# What a C39 Peptidase Domain Asks of a Minibinder

The target is a cysteine peptidase family C39 domain from Morganellaceae, and the binder is an 80-residue minibinder.

Target sequence: MKDNNSLFDFIPDLFFRKKINIIYQESIADCGLACISMILCYYGCDTTLKELKGNNNFDSRGLRLKDLLEISENNKLNTNVYSLDVDEINLLKKPCILHWDMNHFVILEKVNKNKFFILDPEKGERILSINEISKHFTGVAIELTPTPEFKKRSSFNKKQLN

Starting binder sequence: MDAVEFNFYPIKSREERLELLDRIDRLMKEAEKSENKESGFSKLLLKNLDYVKSQLKKGKIKSLDIFSSNGKYAFNVFYV

Predicted starting complex, target first:
């Protein structure tokens, strides 16, 4: 019979209500990388900001939108980019990345009624109204989902190698 | 999947800043002429263009990254 991992494949992620552990940016330049790292961890590839940065030498002012997509795809995530009205944010597959204040990126973790649960690499966890979202959201959102080549990696397993 | 364009504009001179200001003005005129200018997206675009224009005039933008797809525009700003 299949193990417990097969049972998780049967149950959609929404039923498990997996909590995303926030990853804070280390500099202004790192908000996009922090968002990608949080998405990777959500799907089971525990990745630190440092590991994601690797040998890359990114612009000190942050990632371009194109760079964010390329890094995500290099980490075996499909990306879909949307230009949306605020009213359309509820249609996005979550967690997703919202472009914010023209120079920042945040995670939309979930929406419950009129409450938007935001993970901001700069400011932390936020619960915002649609009016508050409309002040910051630039109209660009990114859905990220694992490809068939995506490989899970638990930080718990790394710990056991000691 | 629709083609997505990313056009990166570093601003190394006053001339480049003025050229980009002129481009922003043309985009604003196009957005204002749209029959859907009262839509949520059109209002958001005009707000963002006005913000970018203001920051360009103040000399606060080091470079501008313009995302475009299907006639829709978004902006990522790198500050001085």
């Amino acid at each position: 019979m299949k193990d417990n991992n097969s049972l998780f494949d049967f149950i959609p992620d929404l039923f498990f209500r997996k909590k995303i552990n926030i990853i804070y940016q280390e500099s202004i330049a790192d908000c996009g990388l922090a968002c990608i790292s949080m998405i990777l961890c959500y799907y089971g590839c525990d990745t630190t900001l440092k590991e994601l940065k690797g040998n890359n030498n990114f612009d000190s002012r942050g990632l371009r939108l194109k760079d964010l997509l390329e890094i995500s795809e290099n980490n075996k995530l499909n990306t879909n980019v949307y230009s949306l009205d605020v009213d359309e944010i509820n249609l996005l597959k979550k967690p997703c990345i919202l472009h914010w204040d023209m120079n920042h990126f945040v995670i939309l973790e979930k929406v419950n009624k009129n409450k938007f649960f935001i993970l901001d690499p700069e400011k932390g966890e936020r619960i915002l109204s649609i009016n508050e979202i409309s002040k910051h959201f630039t109209g660009v959102a990114i859905e990220l989902t694992p490809t068939p080549e995506f490989k899970k990696r638990s930080s718990f397993n790394k710990k056991q190698l000691n | 999947m629709d083609a997505v364009e990313f056009n990166f504009y570093p601003i190394k001179s006053r001339e480049e800043r003025l050229e980009l200001l002129d481009r922003i003005d043309r985009l604003m005129k196009e957005a204002e002429k749209s029959e859907n200018k009262e839509s949520g997206f059109s209002k958001l675009l005009l707000k963002n263009l006005d913000y970018v224009k203001s920051q360009l005039k103040k000399g606060k933008i080091k470079s501008l990254d313009i995302f475009s797809s299907n006639g829709k525009y978004a902006f990522n700003v790198f500050y001085v």

No laboratory measurements were used: structures and binding effects alike are computational predictions.

The target's site mixed greasy and charged ground. L65 and L69 lay on a helix, V81 and V140 on strands, and M102 in a loop. R61 and R64 added positive charge, D85 negative charge. The starting binder met this surface mainly with its strands and second helix. Each mutant below was compared with the incumbent, the best design up to that point.

## M1E and D65S

This mutant carried two edits. M1, in the binder's leading loop, had no lasting contact with the target. D65, on the second strand, lay against the target's R64 and formed a salt bridge with it.

The pair was expected to hurt badly, so the incumbent stayed. The model found no trustworthy placement for the mutant, leaving no new contacts to read. Serine cannot replace the charge that aspartate offered R64, which may have contributed, but M1E was not tested separately.

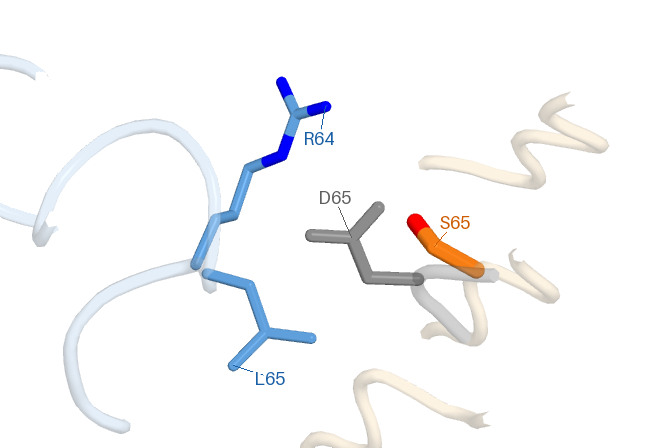
D65S near the target's R64 and L65, with the old side chain gray, the new one orange and the target's residues blue, laid onto the earlier design's pose. Here and below, any dashes link polar atoms that lie close in one sampled model; the discussion ignores those that don't recur across predictions.

## L44M, V77D and F78N

L44, on the second helix, touched the target's T138. On the third strand, V77 covered M102 and paired with it backbone to backbone, while F78 spread over R61, G62, L63 and R64.

Together, the edits were expected to be strongly harmful, and the incumbent was kept. Again the predicted pose was too uncertain to interpret. V77D and F78N both put polar groups where greasy ones had been, a plausible cause, though the three edits cannot be separated.

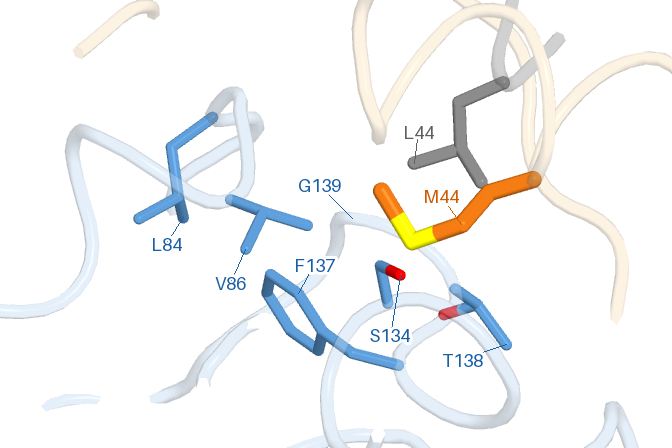
L44M beside the target's L84, V86, S134, F137, T138 and G139.

## D65F

Here D65 was edited alone, replacing the acid that faced the target's R64 with a large aromatic.

It was expected to hurt a great deal, and the incumbent held. No reliable docking emerged. Phenylalanine adds bulk but has no negative charge to answer R64, which probably matters.

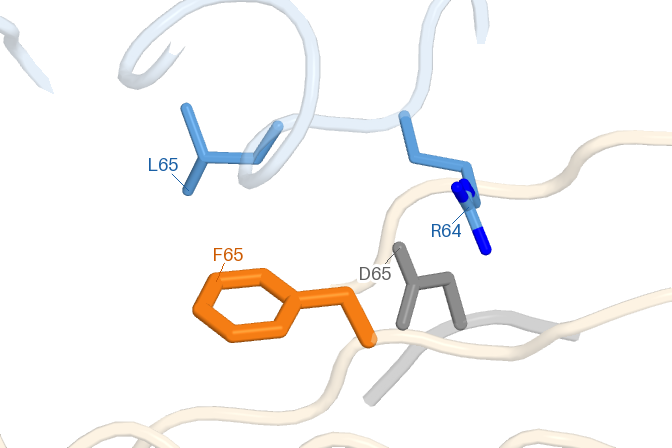
D65F beside the target's R64 and L65.

## V77K

V77 was again the position edited, this time alone. Its small greasy side chain sat on the target's M102, and its backbone paired with the same residue.

The expected effect was severe harm, so the incumbent remained. The mutant's position on the target could not be settled. A likely reason is that lysine brings a positive charge to a spot where valine had met a greasy methionine.

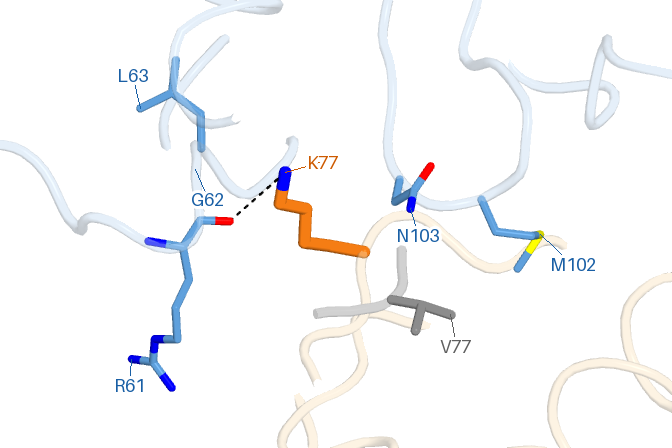
V77K beside the target's R61, G62, L63, M102 and N103.

## D65L

This edit put a medium-sized greasy side chain at D65, in place of the salt bridge to the target's R64.

D65L was expected to hurt, though less drastically than D65F, and was not carried forward. Its pose was also unresolved. Leucine, too, lacks the acid's charge, consistent with the other replacements tried here so far.

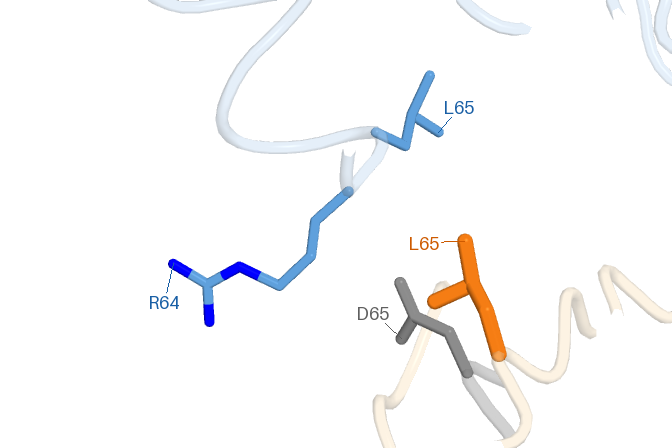
D65L beside the target's R64 and L65.

## F67S

F67, on the binder's second strand, covered three greasy target residues: L65, V81 and V140. The edit replaced it with a small polar serine.

A large loss was expected, and the incumbent stayed in place. The model could not commit to a bound arrangement. Serine offers far less greasy surface, which may be why.

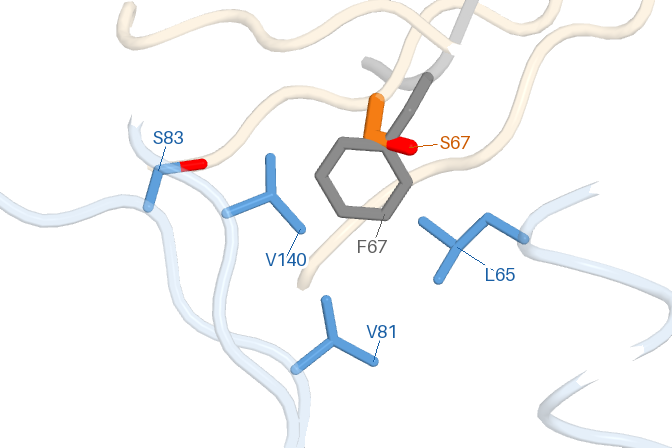
F67S beside the target's L65, V81, S83 and V140.

## F67D

The same phenylalanine was next exchanged for aspartate, facing the same L65, V81 and V140 of the target.

This too was expected to hurt badly, leaving the incumbent unchanged. No dependable contacts could be assigned. Aspartate is small and also charged, a poor match for greasy neighbors.

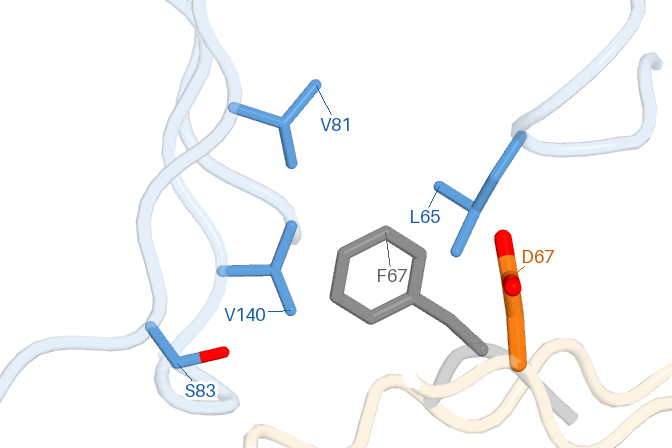
F67D near the target's L65, V81, S83 and V140, laid onto the earlier design's pose.

## F41T and F75K

F41, on the second helix, made a hydrogen bond through its backbone to the target's D85. F75, on the third strand, only grazed H99 and M102. The edits made them threonine and lysine.

The combination was expected to do serious harm, and the incumbent survived. Its binding pose was left undetermined. Both edits removed an aromatic, and F75K added a charge; either could be responsible.

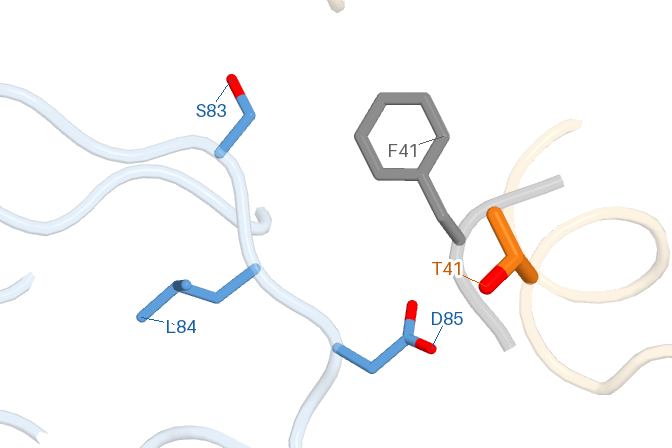
F41T near the target's S83, L84 and D85, laid onto the earlier design's pose.

## A3P

A3, in the binder's leading loop, had no lasting contact with the target. The edit made it proline.

A3P was expected to help greatly, and it became the incumbent. P3 itself only brushed the target's V81, but M1 now reached L84 and E88, with a backbone hydrogen bond to E88. In exchange, L44 and N48 lost their contacts with T138, and D65 no longer lay against R64. Proline restricts the backbone, which may have favored the new path of the leading loop.

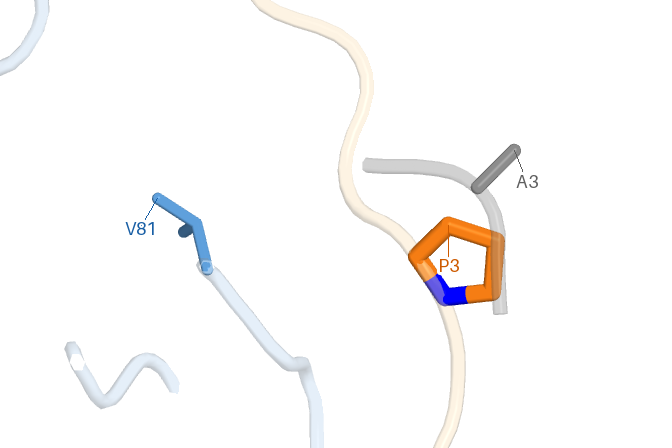
A3P beside the target's V81, with the old binder laid onto the new pose.

## K62H, S69A and N76H

In the new incumbent, K62 formed a salt bridge with the target's D59, S69 lightly touched S83, and N76 bonded to and lay against N103. The edits made these histidine, alanine and histidine.

The trio was expected to help, and replaced the incumbent. H62 now rested on R61, while A69 kept its light touch on S83. H76 hydrogen-bonded to H99 and covered H99, M102, N103 and F105. V4 gained backbone pairing with V81, while V77 lost a backbone hydrogen bond to N103. Histidine's larger, aromatic side chain may explain the wider reach at 76, but the credit belongs to the set.

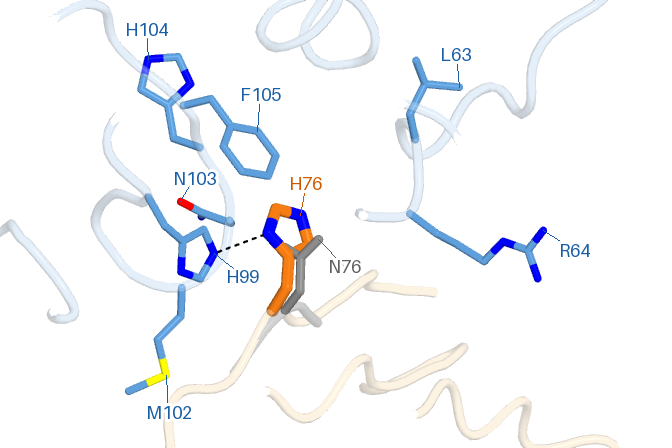
N76H beside the target's L63, R64, H99, M102, N103, H104 and F105.

## F8Y

F8, on the binder's first strand, lay against the target's R64. The edit added a hydroxyl to the ring.

It was expected to make essentially no difference, so the incumbent was retained. Y8 still covered R64, as might be expected when one aromatic replaces another.

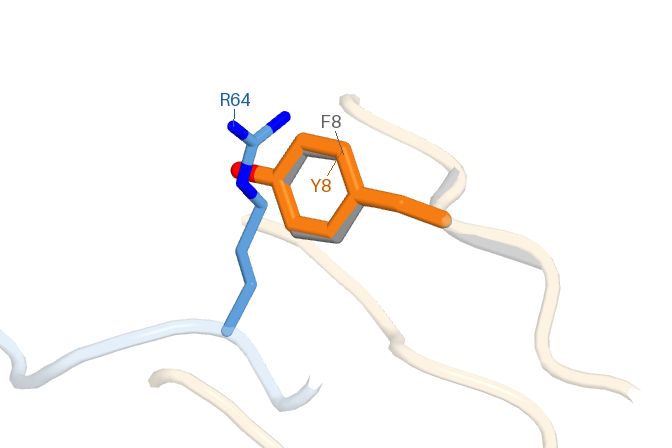
F8Y beside the target's R64.

## Y51F

Y51, on the second helix, covered the target's M102. This edit did the reverse, removing a hydroxyl from the ring.

Y51F was expected to hurt, and the incumbent stayed. F51 still met M102, so the contacts do not explain the loss.

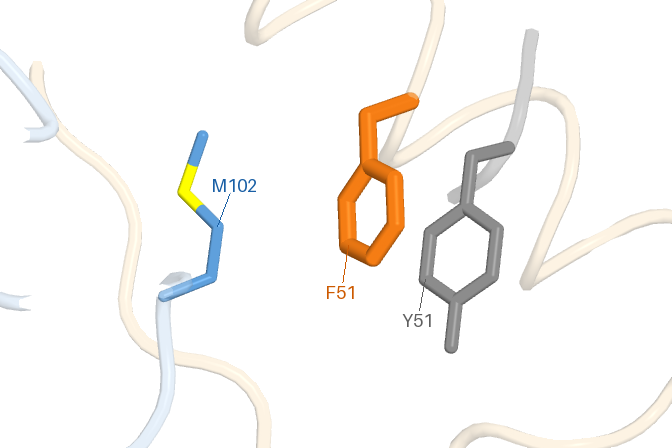
Y51F beside the target's M102.

## M1Q, F41A and D65G

By now M1 touched the target's Y82, L84, E88, L91 and L92, with its backbone bonded to E88. F41 lay against D85, and the D65 side chain bonded to the backbone of L65. All three were edited at once.

The result was expected to be much worse, and the incumbent stood. Q1 kept only Y82, while A41 and G65 had no lasting contact. The backbone pairings of D2 with S83 and V4 with V81 also vanished, as did F6's contact with K66. New contacts from A74 to T138 and Y79 to N103 did not compensate. All three edits removed greasy bulk or charge, so the blame is shared.

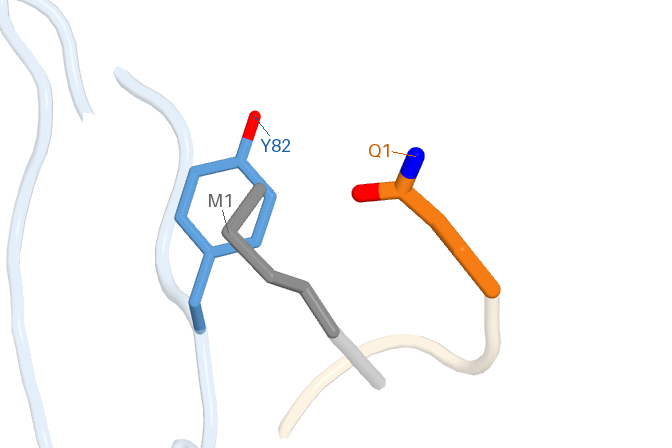
M1Q beside the target's Y82, with the old binder laid onto the new pose.

## L49A and V77I

L49, on the second helix, had no lasting target contact. V77 still covered M102 and paired with its backbone. The edits made them alanine and isoleucine.

The pair was expected to help and became the incumbent. I77 kept both of V77's interactions, and A49 stayed clear of the target. Elsewhere, F41 gained L84 and G139, and F75 gained M102. K72 lost a salt bridge with D85, H76 lost M102, and F78 lost R64. Isoleucine is slightly larger than valine and equally greasy, which may suit M102, but L49A could also have contributed.

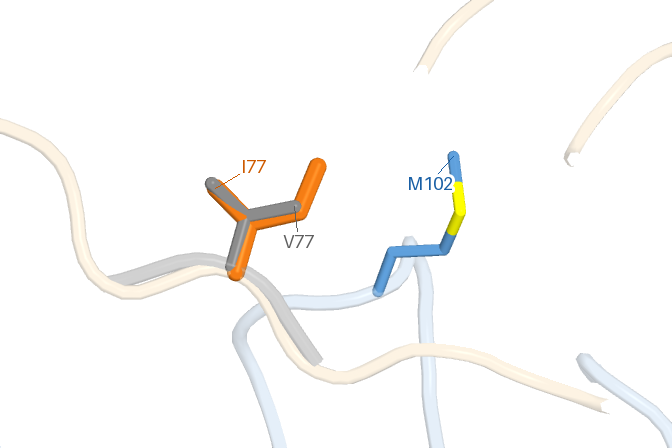
V77I beside the target's M102.

## F8A, N48S and I77M

F8 lay against the target's R64, while N48 and I77 both met M102. The edits gave alanine, serine and methionine.

Together they were expected to hurt, and the incumbent held. All three positions kept their target partners. F6 exchanged K66 for V81, D65 exchanged its bond to L65's backbone for contact with R64, S63 gained a hydrogen bond to R64, and F78 lost R61. Alanine and serine offer less surface than the residues they replaced, a possible cause, but the edits were not separated.

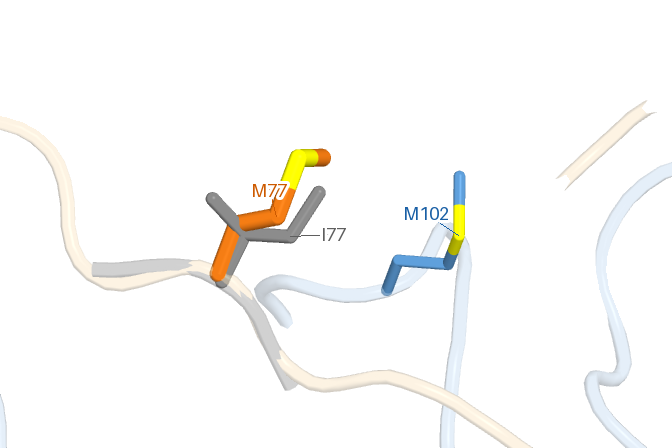
I77M beside the target's M102.

## M1Y

M1 touched the target's Y82, L84, L91 and L92, with its backbone bonded to E88. The edit made it tyrosine.

M1Y was expected to hurt, so the incumbent was not replaced. Y1 sat on N80 instead. The backbone pairings of D2 with S83 and V4 with V81 were lost, along with V4's contact with Y82. Gains by G40 at D85, F41 at S83 and N48 at T138's backbone did not make up for this. Tyrosine is bulkier and more polar than methionine, which may suit the leucines less well.

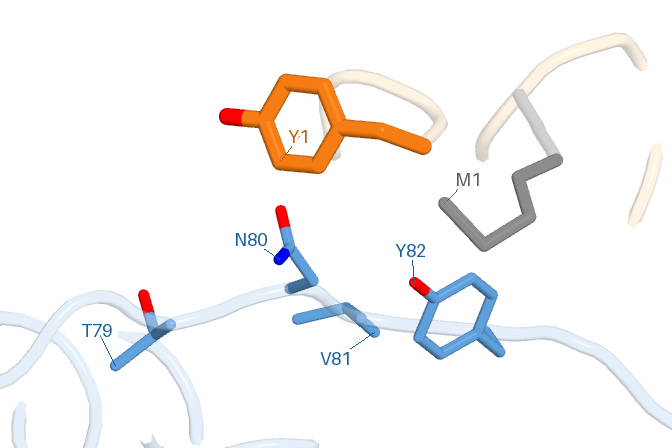
M1Y near the target's T79, N80, V81 and Y82, with the old binder laid onto the new pose.

The best design overall was therefore the one carrying A3P, K62H, S69A, N76H, L49A and V77I, and it was expected to bind far better than the start.

Final binder sequence: MDPVEFNFYPIKSREERLELLDRIDRLMKEAEKSENKESGFSKLLLKNADYVKSQLKKGKIHSLDIFSANGKYAFHIFYV

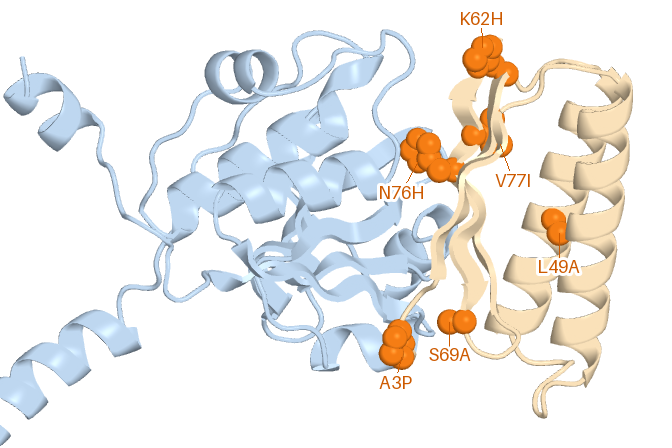
The whole final complex, with the target pale blue, the binder pale orange and the side chains that differ from the start shown as orange spheres.

## What this target wants from a binder

The predictions favored a greasy core. Position 67 needed a large aromatic over the target's L65 and V140; serine and aspartate were each expected to hurt badly. Position 77 needed a compact greasy side chain on M102. Lysine alone was strongly disfavored, while isoleucine appeared in an improved pair and methionine in a weaker trio.

Position 65 favored aspartate near R64 and L65. Phenylalanine and leucine each looked worse alone, and serine and glycine did so alongside other edits. Position 8 accepted either phenylalanine or tyrosine against R64, while position 51 favored tyrosine over phenylalanine for reasons the contacts do not show.

The leading loop mattered too. Proline at 3 gave a large predicted gain, after which methionine at 1 reached a greasy patch around L84, L91 and L92. Tyrosine there was disfavored, and glutamine fell within a poor trio. Histidines at 62 and 76 came with a predicted gain, though their separate shares are unknown.

The main things to avoid are charge at 67 or 77, loss of the acid at 65, and edits that pull the leading loop away from its strand partners, V81 and S83.